Side-chain swaps in an antibody Fv against Pyrococcus abyssi QueD

The binder covers a patch of helices, strands and loops where charged side chains lie among aromatic and aliphatic ones. This surface belongs to the putative 6-carboxy-5,6,7,8-tetrahydropterin synthase (QueD) of Pyrococcus abyssi. Every structure and outcome here comes from computation, and none has been measured.

Target sequence: MKRVVSIKRRIYWTKEFDSSHFLELEYESKCRRLHGHTYRVEVEIEGEPNEHGMIFDFNHLSELIKTLDHKVIVSEKWVRYEEGYVLIEKNDKLLKLPRSEVVVIDKPNVTAEYIAEWISERILENAGENVREIRVRVWEDPRSYAEITLTLKPQGS

Starting design: VH: QVQLVESGGGVVQPGRSLRLSCTASSFVFSSYRMHWVRQAPAKGLEWVAAISYEASKKQYADSVEGRFTFSRDNSQDTLYLQLNSLRPEDTAVYYCARISYSNEWYFDYWGQGTMVTVSS VL: AIRMTQSPSSFSASTGDRVTITCRASKGISNFVAWYQQKSGKAPKFLIYKASTLQSGVPSRFSGSGSGTDFTLTINSLQSEDFATYYCQQYKSYPLTFGQGTRVEIT

Computed backbone of the complex, before any changes:
Amino acid sequence: MKRVVSIKRRIYWTKEFDSSHFLELEYESKCRRLHGHTYRVEVEIEGEPNEHGMIFDFNHLSELIKTLDHKVIVSEKWVRYEEGYVLIEKNDKLLKLPRSEVVVIDKPNVTAEYIAEWISERILENAGENVREIRVRVWEDPRSYAEITLTLKPQGS
Amino acid sequence: QVQLVESGGGVVQPGRSLRLSCTASSFVFSSYRMHWVRQAPAKGLEWVAAISYEASKKQYADSVEGRFTFSRDNSQDTLYLQLNSLRPEDTAVYYCARISYSNEWYFDYWGQGTMVTVSS
Amino acid sequence: AIRMTQSPSSFSASTGDRVTITCRASKGISNFVAWYQQKSGKAPKFLIYKASTLQSGVPSRFSGSGSGTDFTLTINSLQSEDFATYYCQQYKSYPLTFGQGTRVEIT
Repeated sequence: MKRVVSIKRRIYWTKEFDSSHFLELEYESKCRRLHGHTYRVEVEIEGEPNEHGMIFDFNHLSELIKTLDHKVIVSEKWVRYEEGYVLIEKNDKLLKLPRSEVVVIDKPNVTAEYIAEWISERILENAGENVREIRVRVWEDPRSYAEITLTLKPQGS
Repeated sequence: QVQLVESGGGVVQPGRSLRLSCTASSFVFSSYRMHWVRQAPAKGLEWVAAISYEASKKQYADSVEGRFTFSRDNSQDTLYLQLNSLRPEDTAVYYCARISYSNEWYFDYWGQGTMVTVSS
Repeated sequence: AIRMTQSPSSFSASTGDRVTITCRASKGISNFVAWYQQKSGKAPKFLIYKASTLQSGVPSRFSGSGSGTDFTLTINSLQSEDFATYYCQQYKSYPLTFGQGTRVEIT
């Protein structure tokens, strides 16, 4: 106890979710086709416990990832809406899907990098002043991931 | 804590104009579609207008189409609603409201509202 | 536009009562329904989406049900802070429309 100089606290959380997407690319690639992944998201959050003794509530993470699970993820650039449906139009692709089966994100493409960024932004919006760092990794397959790290300003500085 | 703060309301004569503003804080403003909803005195809620995250898509209620213009400045985290050719039936409290990030078009956060009164 | 009709327009209740408010759509809207609470002089507060999914932080005494055209908001064991006006809203299509409101008053 008396020899401790400082305490650094982190929490770790992980969840898989199944989603389909395609990429907007100007070159030939299989990734331009509609296809799916079992994504794995890893979240690390550094900070101090809040008034409830938590750095961040894991239930918020579970609810967030639930909104992506079993959905088609698309860019808002590619969509228009017709009563209860999303029409997705890009590079001769025309899809009409029930609105509840689609997640529309504000990113220009649906890469692992942009999915990770989108997730990190939603986590940030629910982070209290006790949080100093948010790290999100999104794995597209067992061998590759994209990572976003947000470093937050200290409170009262 | 998400905050939305409206301003620019007032008392004006029919046919005149007002510009309403809504300043956002504590969320990634550019990631959200935003709306205006109004409520006439002692009446229910009426949807007025919608705007996409880069203002590339806009929707208006029939009652205001051609008279109101919705815009946003993502560098200032601010919404604007230009109210032209105002009529007595436009008298209401005007709320800015945020749409959920899910593809469900419900309003998860609302401002306090700003009062617009159109009378001679 | 899709019309949303609430009933009743108002009623009186006491703390501990079970309160039921109904909302009827003029055409099928699946579960694209949200519910809001508004206290006098305040902005609306979001409660429920997808007809039955509670927003985080909403007390469990609130529940929603329904699909298609008929929807219900239920408050089990009314509390003093629940006296307010409640609105349903459809979000199947533009224009987005609200019910006319149901005022829950203290007896």

Binder residues are marked VH or VL, and unmarked residues belong to the target. Numbering runs sequentially along each chain and follows no antibody scheme.

In the starting model, CDR-H1 meets D106, E121 and E125, while CDR-H2 reaches E76, V79 and D106. CDR-H3 lies against L64, Y81, R99, W118 and R122, and the VL loops cover E83, G84 and R99. Each candidate is made from, and compared with, the parent, meaning the best design so far.

1. Problem: VH S31, in CDR-H1, hydrogen-bonds to D106 and E121. What does VH S31R do?

Solution: Predicted binding is greatly reduced, and the starting design remains the parent. The candidate cannot be placed reliably on the target. Arginine might seem a match for acidic neighbors, but it is probably too long for a site where serine already bonds at close range.

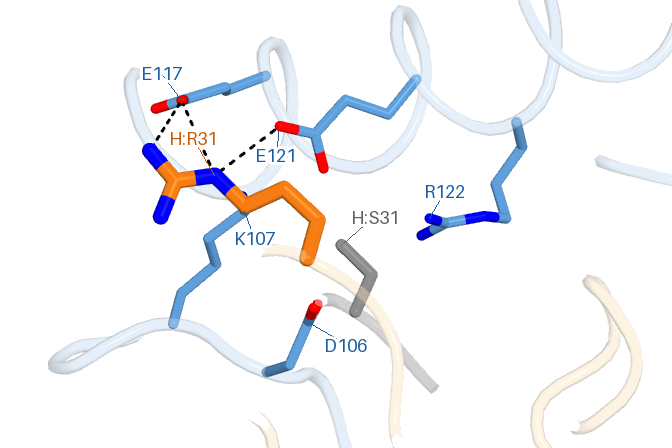
VH S31R near D106, K107, E117, E121 and R122, with the old side chain in gray, the new one in orange and target residues in blue. Each close-up shows one of several predicted models, with close polar atoms joined by dashes; the text counts only contacts that most of the models share.

2. Problem: VH N103, in CDR-H3, rests against R99 and hydrogen-bonds to its backbone. How does VH N103K fare?

Solution: It ranks far worse and is dropped. No dependable structure of the complex emerges. Lysine likely cannot reproduce the short amide's bonding geometry, and it may also be repelled by R99.

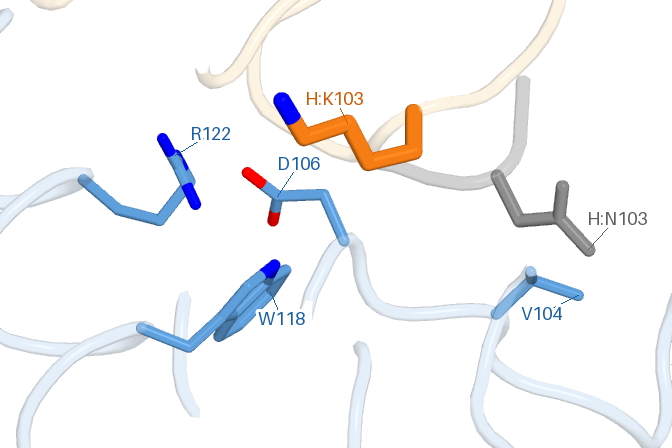
VH N103K with V104, D106, W118 and R122, the old binder superimposed on the new pose.

3. Problem: VH E54, in CDR-H2, makes no consistent contact with the target. What follows from VH E54N?

Solution: Predicted affinity decreases sharply, so the parent stays. The binding arrangement becomes uncertain, and no lost contact of the glutamate explains why. One possibility is that a negative charge here helps even at a distance.

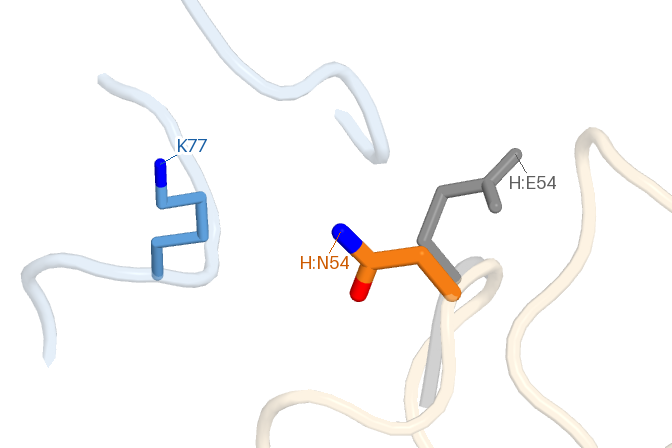
VH E54N and K77, with the old binder overlaid on the new pose.

4. Problem: VH E54D shortens that same unpartnered glutamate by one methylene group. How does this candidate compare?

Solution: It is predicted to bind far more tightly and becomes the parent. The aspartate forms a salt bridge with K77, although it also sits near the like charge of E76. Elsewhere, VH R33 gains a salt bridge with E76, and VH S31 and VH Y53 reach K107. VH S31 lets go of D106, while VH F27 and VH V28 lose contacts with E125. The shorter acid probably presents its charge better to K77 and lets the neighboring loops settle differently.

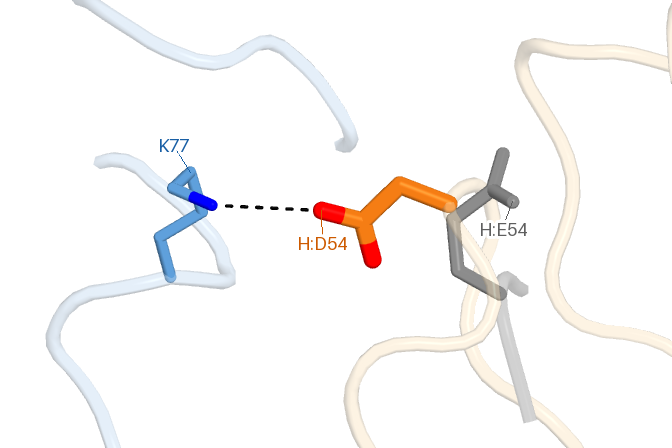
VH E54D shown with target residue K77.

5. Problem: VL F32, in CDR-L1, lies against R99. What is the effect of VL F32E?

Solution: Predicted binding is essentially unchanged, and the parent is kept. The glutamate makes a salt bridge with R99. VH S102 gains contact with V104 and VH N103 bonds to the R99 backbone, but VH Y101 leaves R122 and VL K92 loses its salt bridge with E83. An ion pair and an aromatic ring appear to be comparable ways of holding this arginine.

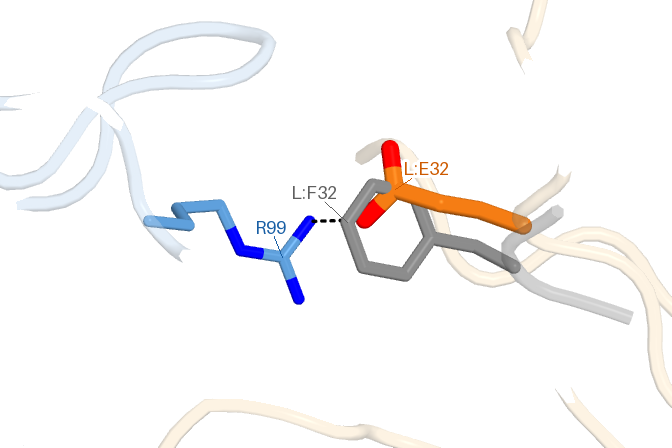
VL F32E shown with target residue R99.

6. Problem: VL F32S puts a small hydroxyl side chain in place of the ring that touches R99. Where does it rank?

Solution: It ranks far worse than the parent and is set aside. The model offers no trustworthy placement. Serine probably gives up the ring's broad contact with R99 while supplying no charge to compensate.

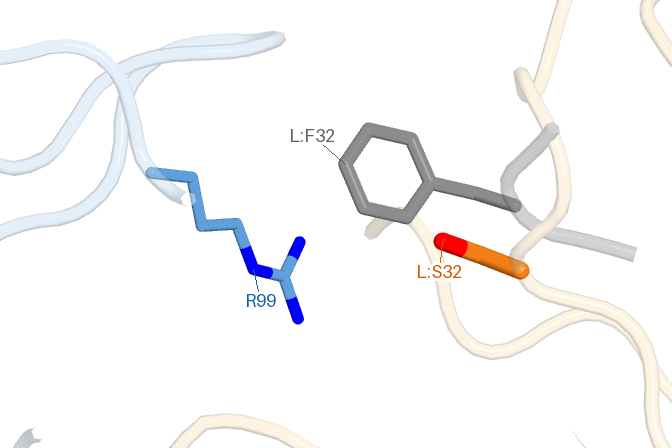
The VL F32S swap, drawn with R99.

7. Problem: VH E104, in CDR-H3, only grazes R99. What happens with VH E104Y?

Solution: Predicted affinity increases, and the swap is carried forward. The tyrosine hydrogen-bonds to the R99 backbone. Along the same loop, the backbone of VH S100 bonds to R122 and VH S102 engages V104 and D106, although VH Y101 moves off R122. Tyrosine's reach and its ability to donate a hydrogen bond may help seat the whole loop.

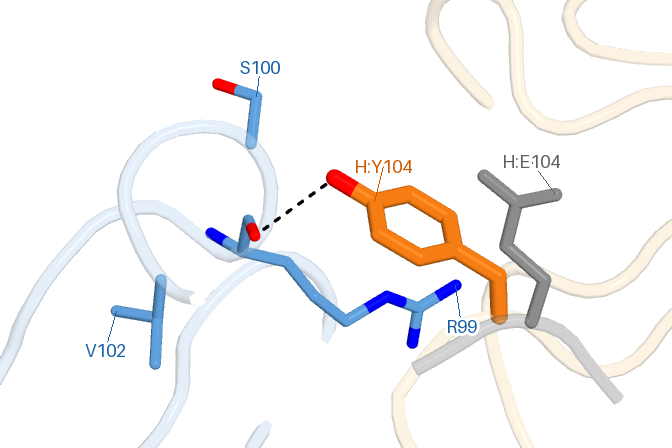
VH E104Y with target residues R99, S100 and V102.

8. Problem: VH R98, at the base of CDR-H3, forms a salt bridge with E125. What does VH R98N change?

Solution: The candidate ranks about level with the parent and is not adopted. Asparagine finds no lasting partner on the target, and VH S102 loses its packing against V104. However, VH Y32 now leans on E121 and E125, and VH Q1 makes a backbone hydrogen bond with A127. These gains may offset the missing salt bridge.

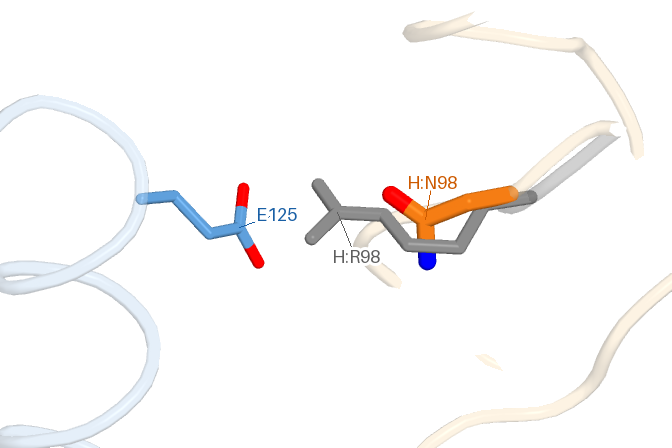
VH R98N shown with target residue E125.

9. Problem: In the current parent, VL F32 touches both G84 and R99. How does VL F32Q fare?

Solution: The swap is computed to be strongly unfavorable and is discarded. Its contacts cannot be modelled with confidence. Glutamine is about the size of the glutamate tolerated in an earlier parent, which suggests that it was the negative charge that made up for the missing ring.

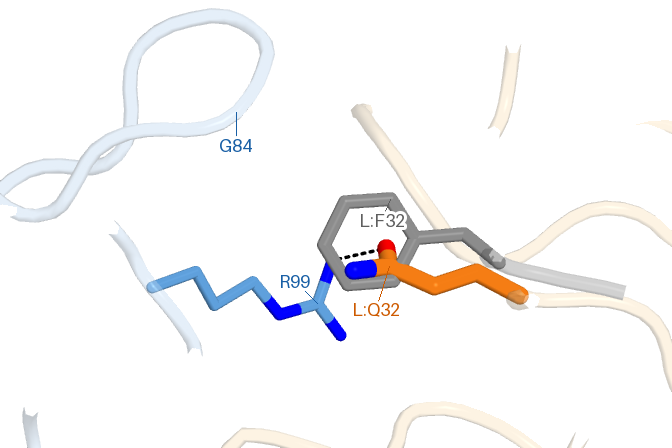
VL F32Q with target residues G84 and R99.

10. Problem: VH R98M replaces the arginine paired with E125 by a long, nonpolar side chain. What is the result?

Solution: The candidate is predicted to bind much more weakly, and the parent stands. No reliable complex is obtained. Losing the salt bridge cannot be the whole reason, because asparagine loses it too at no evident cost. The position may need a polar side chain, perhaps to support the shape of the loop.

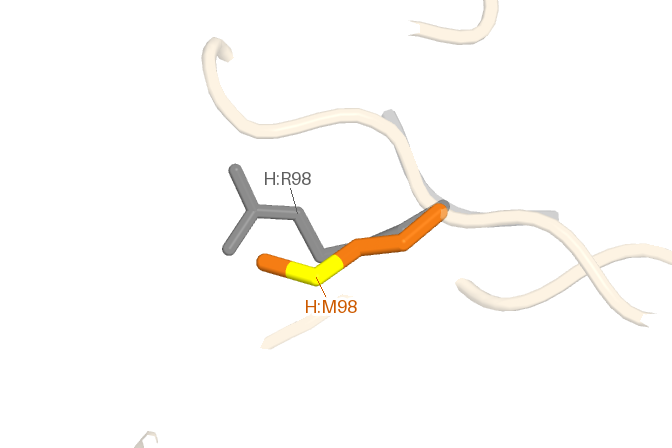
VH R98M with the old binder superimposed on the new pose and no target residue within drawing range.

11. Problem: VH R98K exchanges the guanidinium group facing E125 for an amine. Where does this candidate rank?

Solution: It ranks better and becomes the parent. Lysine keeps the salt bridge with E125, while VH Y32 settles against E121 and E125 and VH Y101 reaches T67. Asparagine allows the same VH Y32 contacts, so a polar residue smaller than arginine may leave room for them. Lysine seems to provide that room without giving up the ion pair.

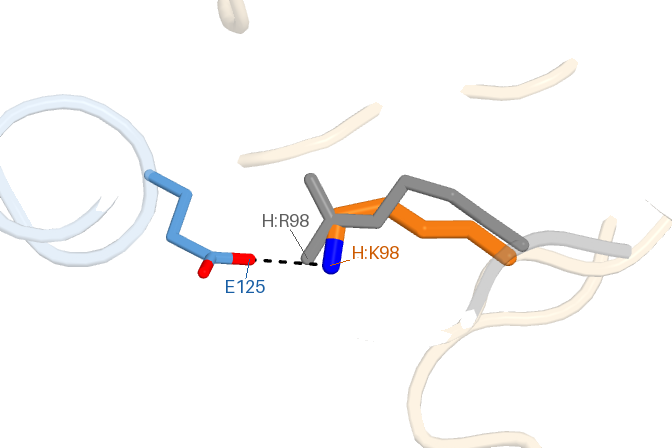
The VH R98K swap, drawn with E125.

12. Problem: VH S102, in CDR-H3, sits against V104 and hydrogen-bonds to D106. What does VH S102W do?

Solution: Predicted affinity decreases steeply, so serine stays. The model cannot settle on how this candidate docks. The indole is probably too bulky for the space beside V104, and the swap also removes the hydroxyl that serves D106.

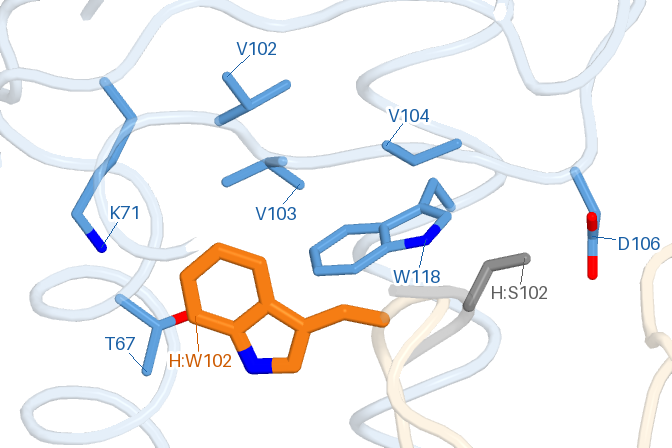
VH S102W among T67, K71, V102, V103, V104, D106 and W118.

13. Problem: VH S31 now hydrogen-bonds to K107 and E121. How does VH S31D compare with the parent?

Solution: It ranks far worse and is not kept. The aspartate does form a salt bridge with K107, but it also presses against the negatively charged E121. VH Y32 loses its packing with E121 and E125, and VH Y53 leaves K107, while new contacts form with R122, L64 and Y81. Repulsion and lost packing likely outweigh the gains. Taken with the arginine result, this points to a site suited to a small, neutral residue.

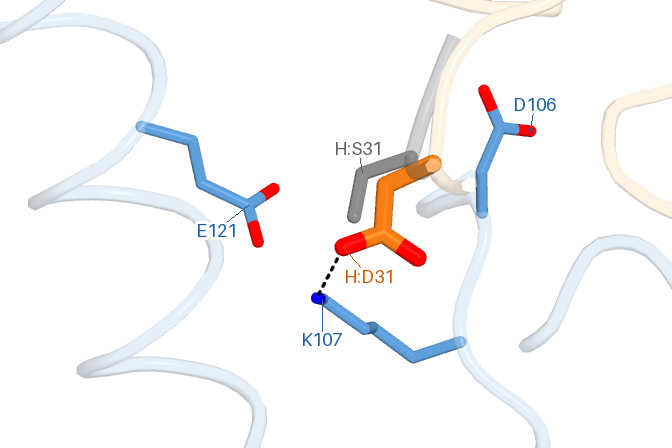
VH S31D with target residues D106, K107 and E121.

14. Problem: VH S52, in CDR-H2, makes only marginal contact with E76. What follows from VH S52K?

Solution: Predicted binding is reduced, and the parent is retained. The lysine lies along E76 and forms a salt bridge with it, and VH Y32 and VH S102 gain hydrogen bonds. However, VH Y53 loses contact with E76 and K107. Since VH R33 and VH K57 already pair with E76 in the parent, another cation may add too little to pay for displacing the tyrosine.

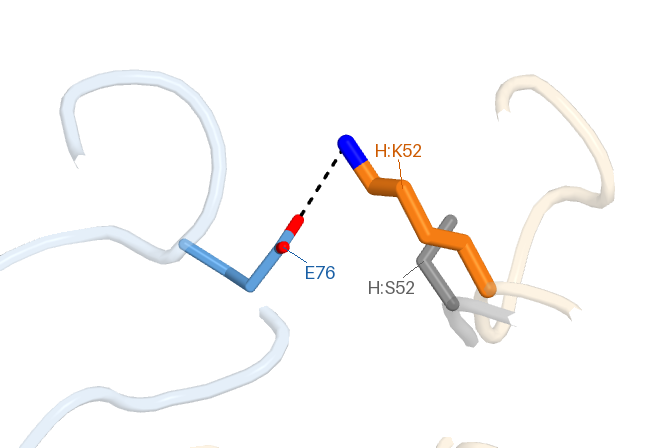
VH S52K shown with target residue E76.

The best design overall is candidate 11, which carries VH E54D, VH E104Y and VH R98K. It ranks far better than the starting design, and its interface is predicted with confidence.

Final design: VH: QVQLVESGGGVVQPGRSLRLSCTASSFVFSSYRMHWVRQAPAKGLEWVAAISYDASKKQYADSVEGRFTFSRDNSQDTLYLQLNSLRPEDTAVYYCAKISYSNYWYFDYWGQGTMVTVSS VL: AIRMTQSPSSFSASTGDRVTITCRASKGISNFVAWYQQKSGKAPKFLIYKASTLQSGVPSRFSGSGSGTDFTLTINSLQSEDFATYYCQQYKSYPLTFGQGTRVEIT

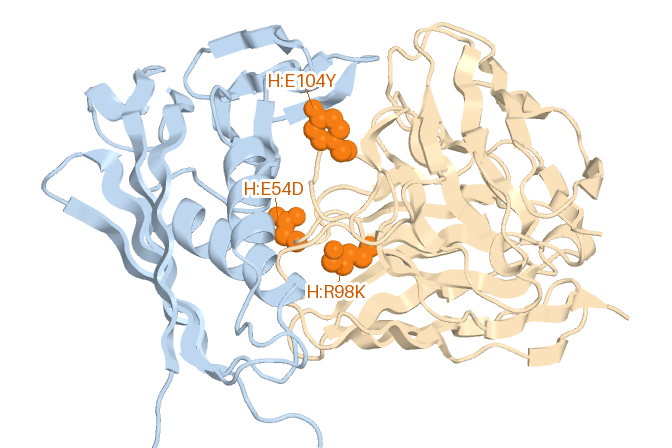
The whole final complex, with the target in pale blue, the binder in pale orange and the side chains that differ from the start as orange spheres.

Against this target, the predictions favor charged partners of a suitable length: a short acid at VH 54 for K77, and lysine at VH 98 for E125. VH R33 and VH K57 pair with E76, and VL K27 and VL K92 with E83, although no swap tests these positions. The same caveat applies to the aromatic contacts of VH Y32, VH Y53, VH Y101 and VH W105.

Around R99, the models favor asparagine at VH 103 and tyrosine at VH 104 to bond with the target's backbone, along with phenylalanine or glutamate at VL 32 to hold the arginine itself. At VH 31 and VH 102 they favor serine, which is small and can hydrogen-bond at close quarters.

The predictions disfavor charge at VH 31, bulk at VH 102, lysine at VH 52 or VH 103, a neutral amide at VH 54, methionine at VH 98, and neutral polar residues at VL 32. A new salt bridge alone does not ensure better predicted binding, and it needs to be weighed against nearby like charges and the packing it disturbs.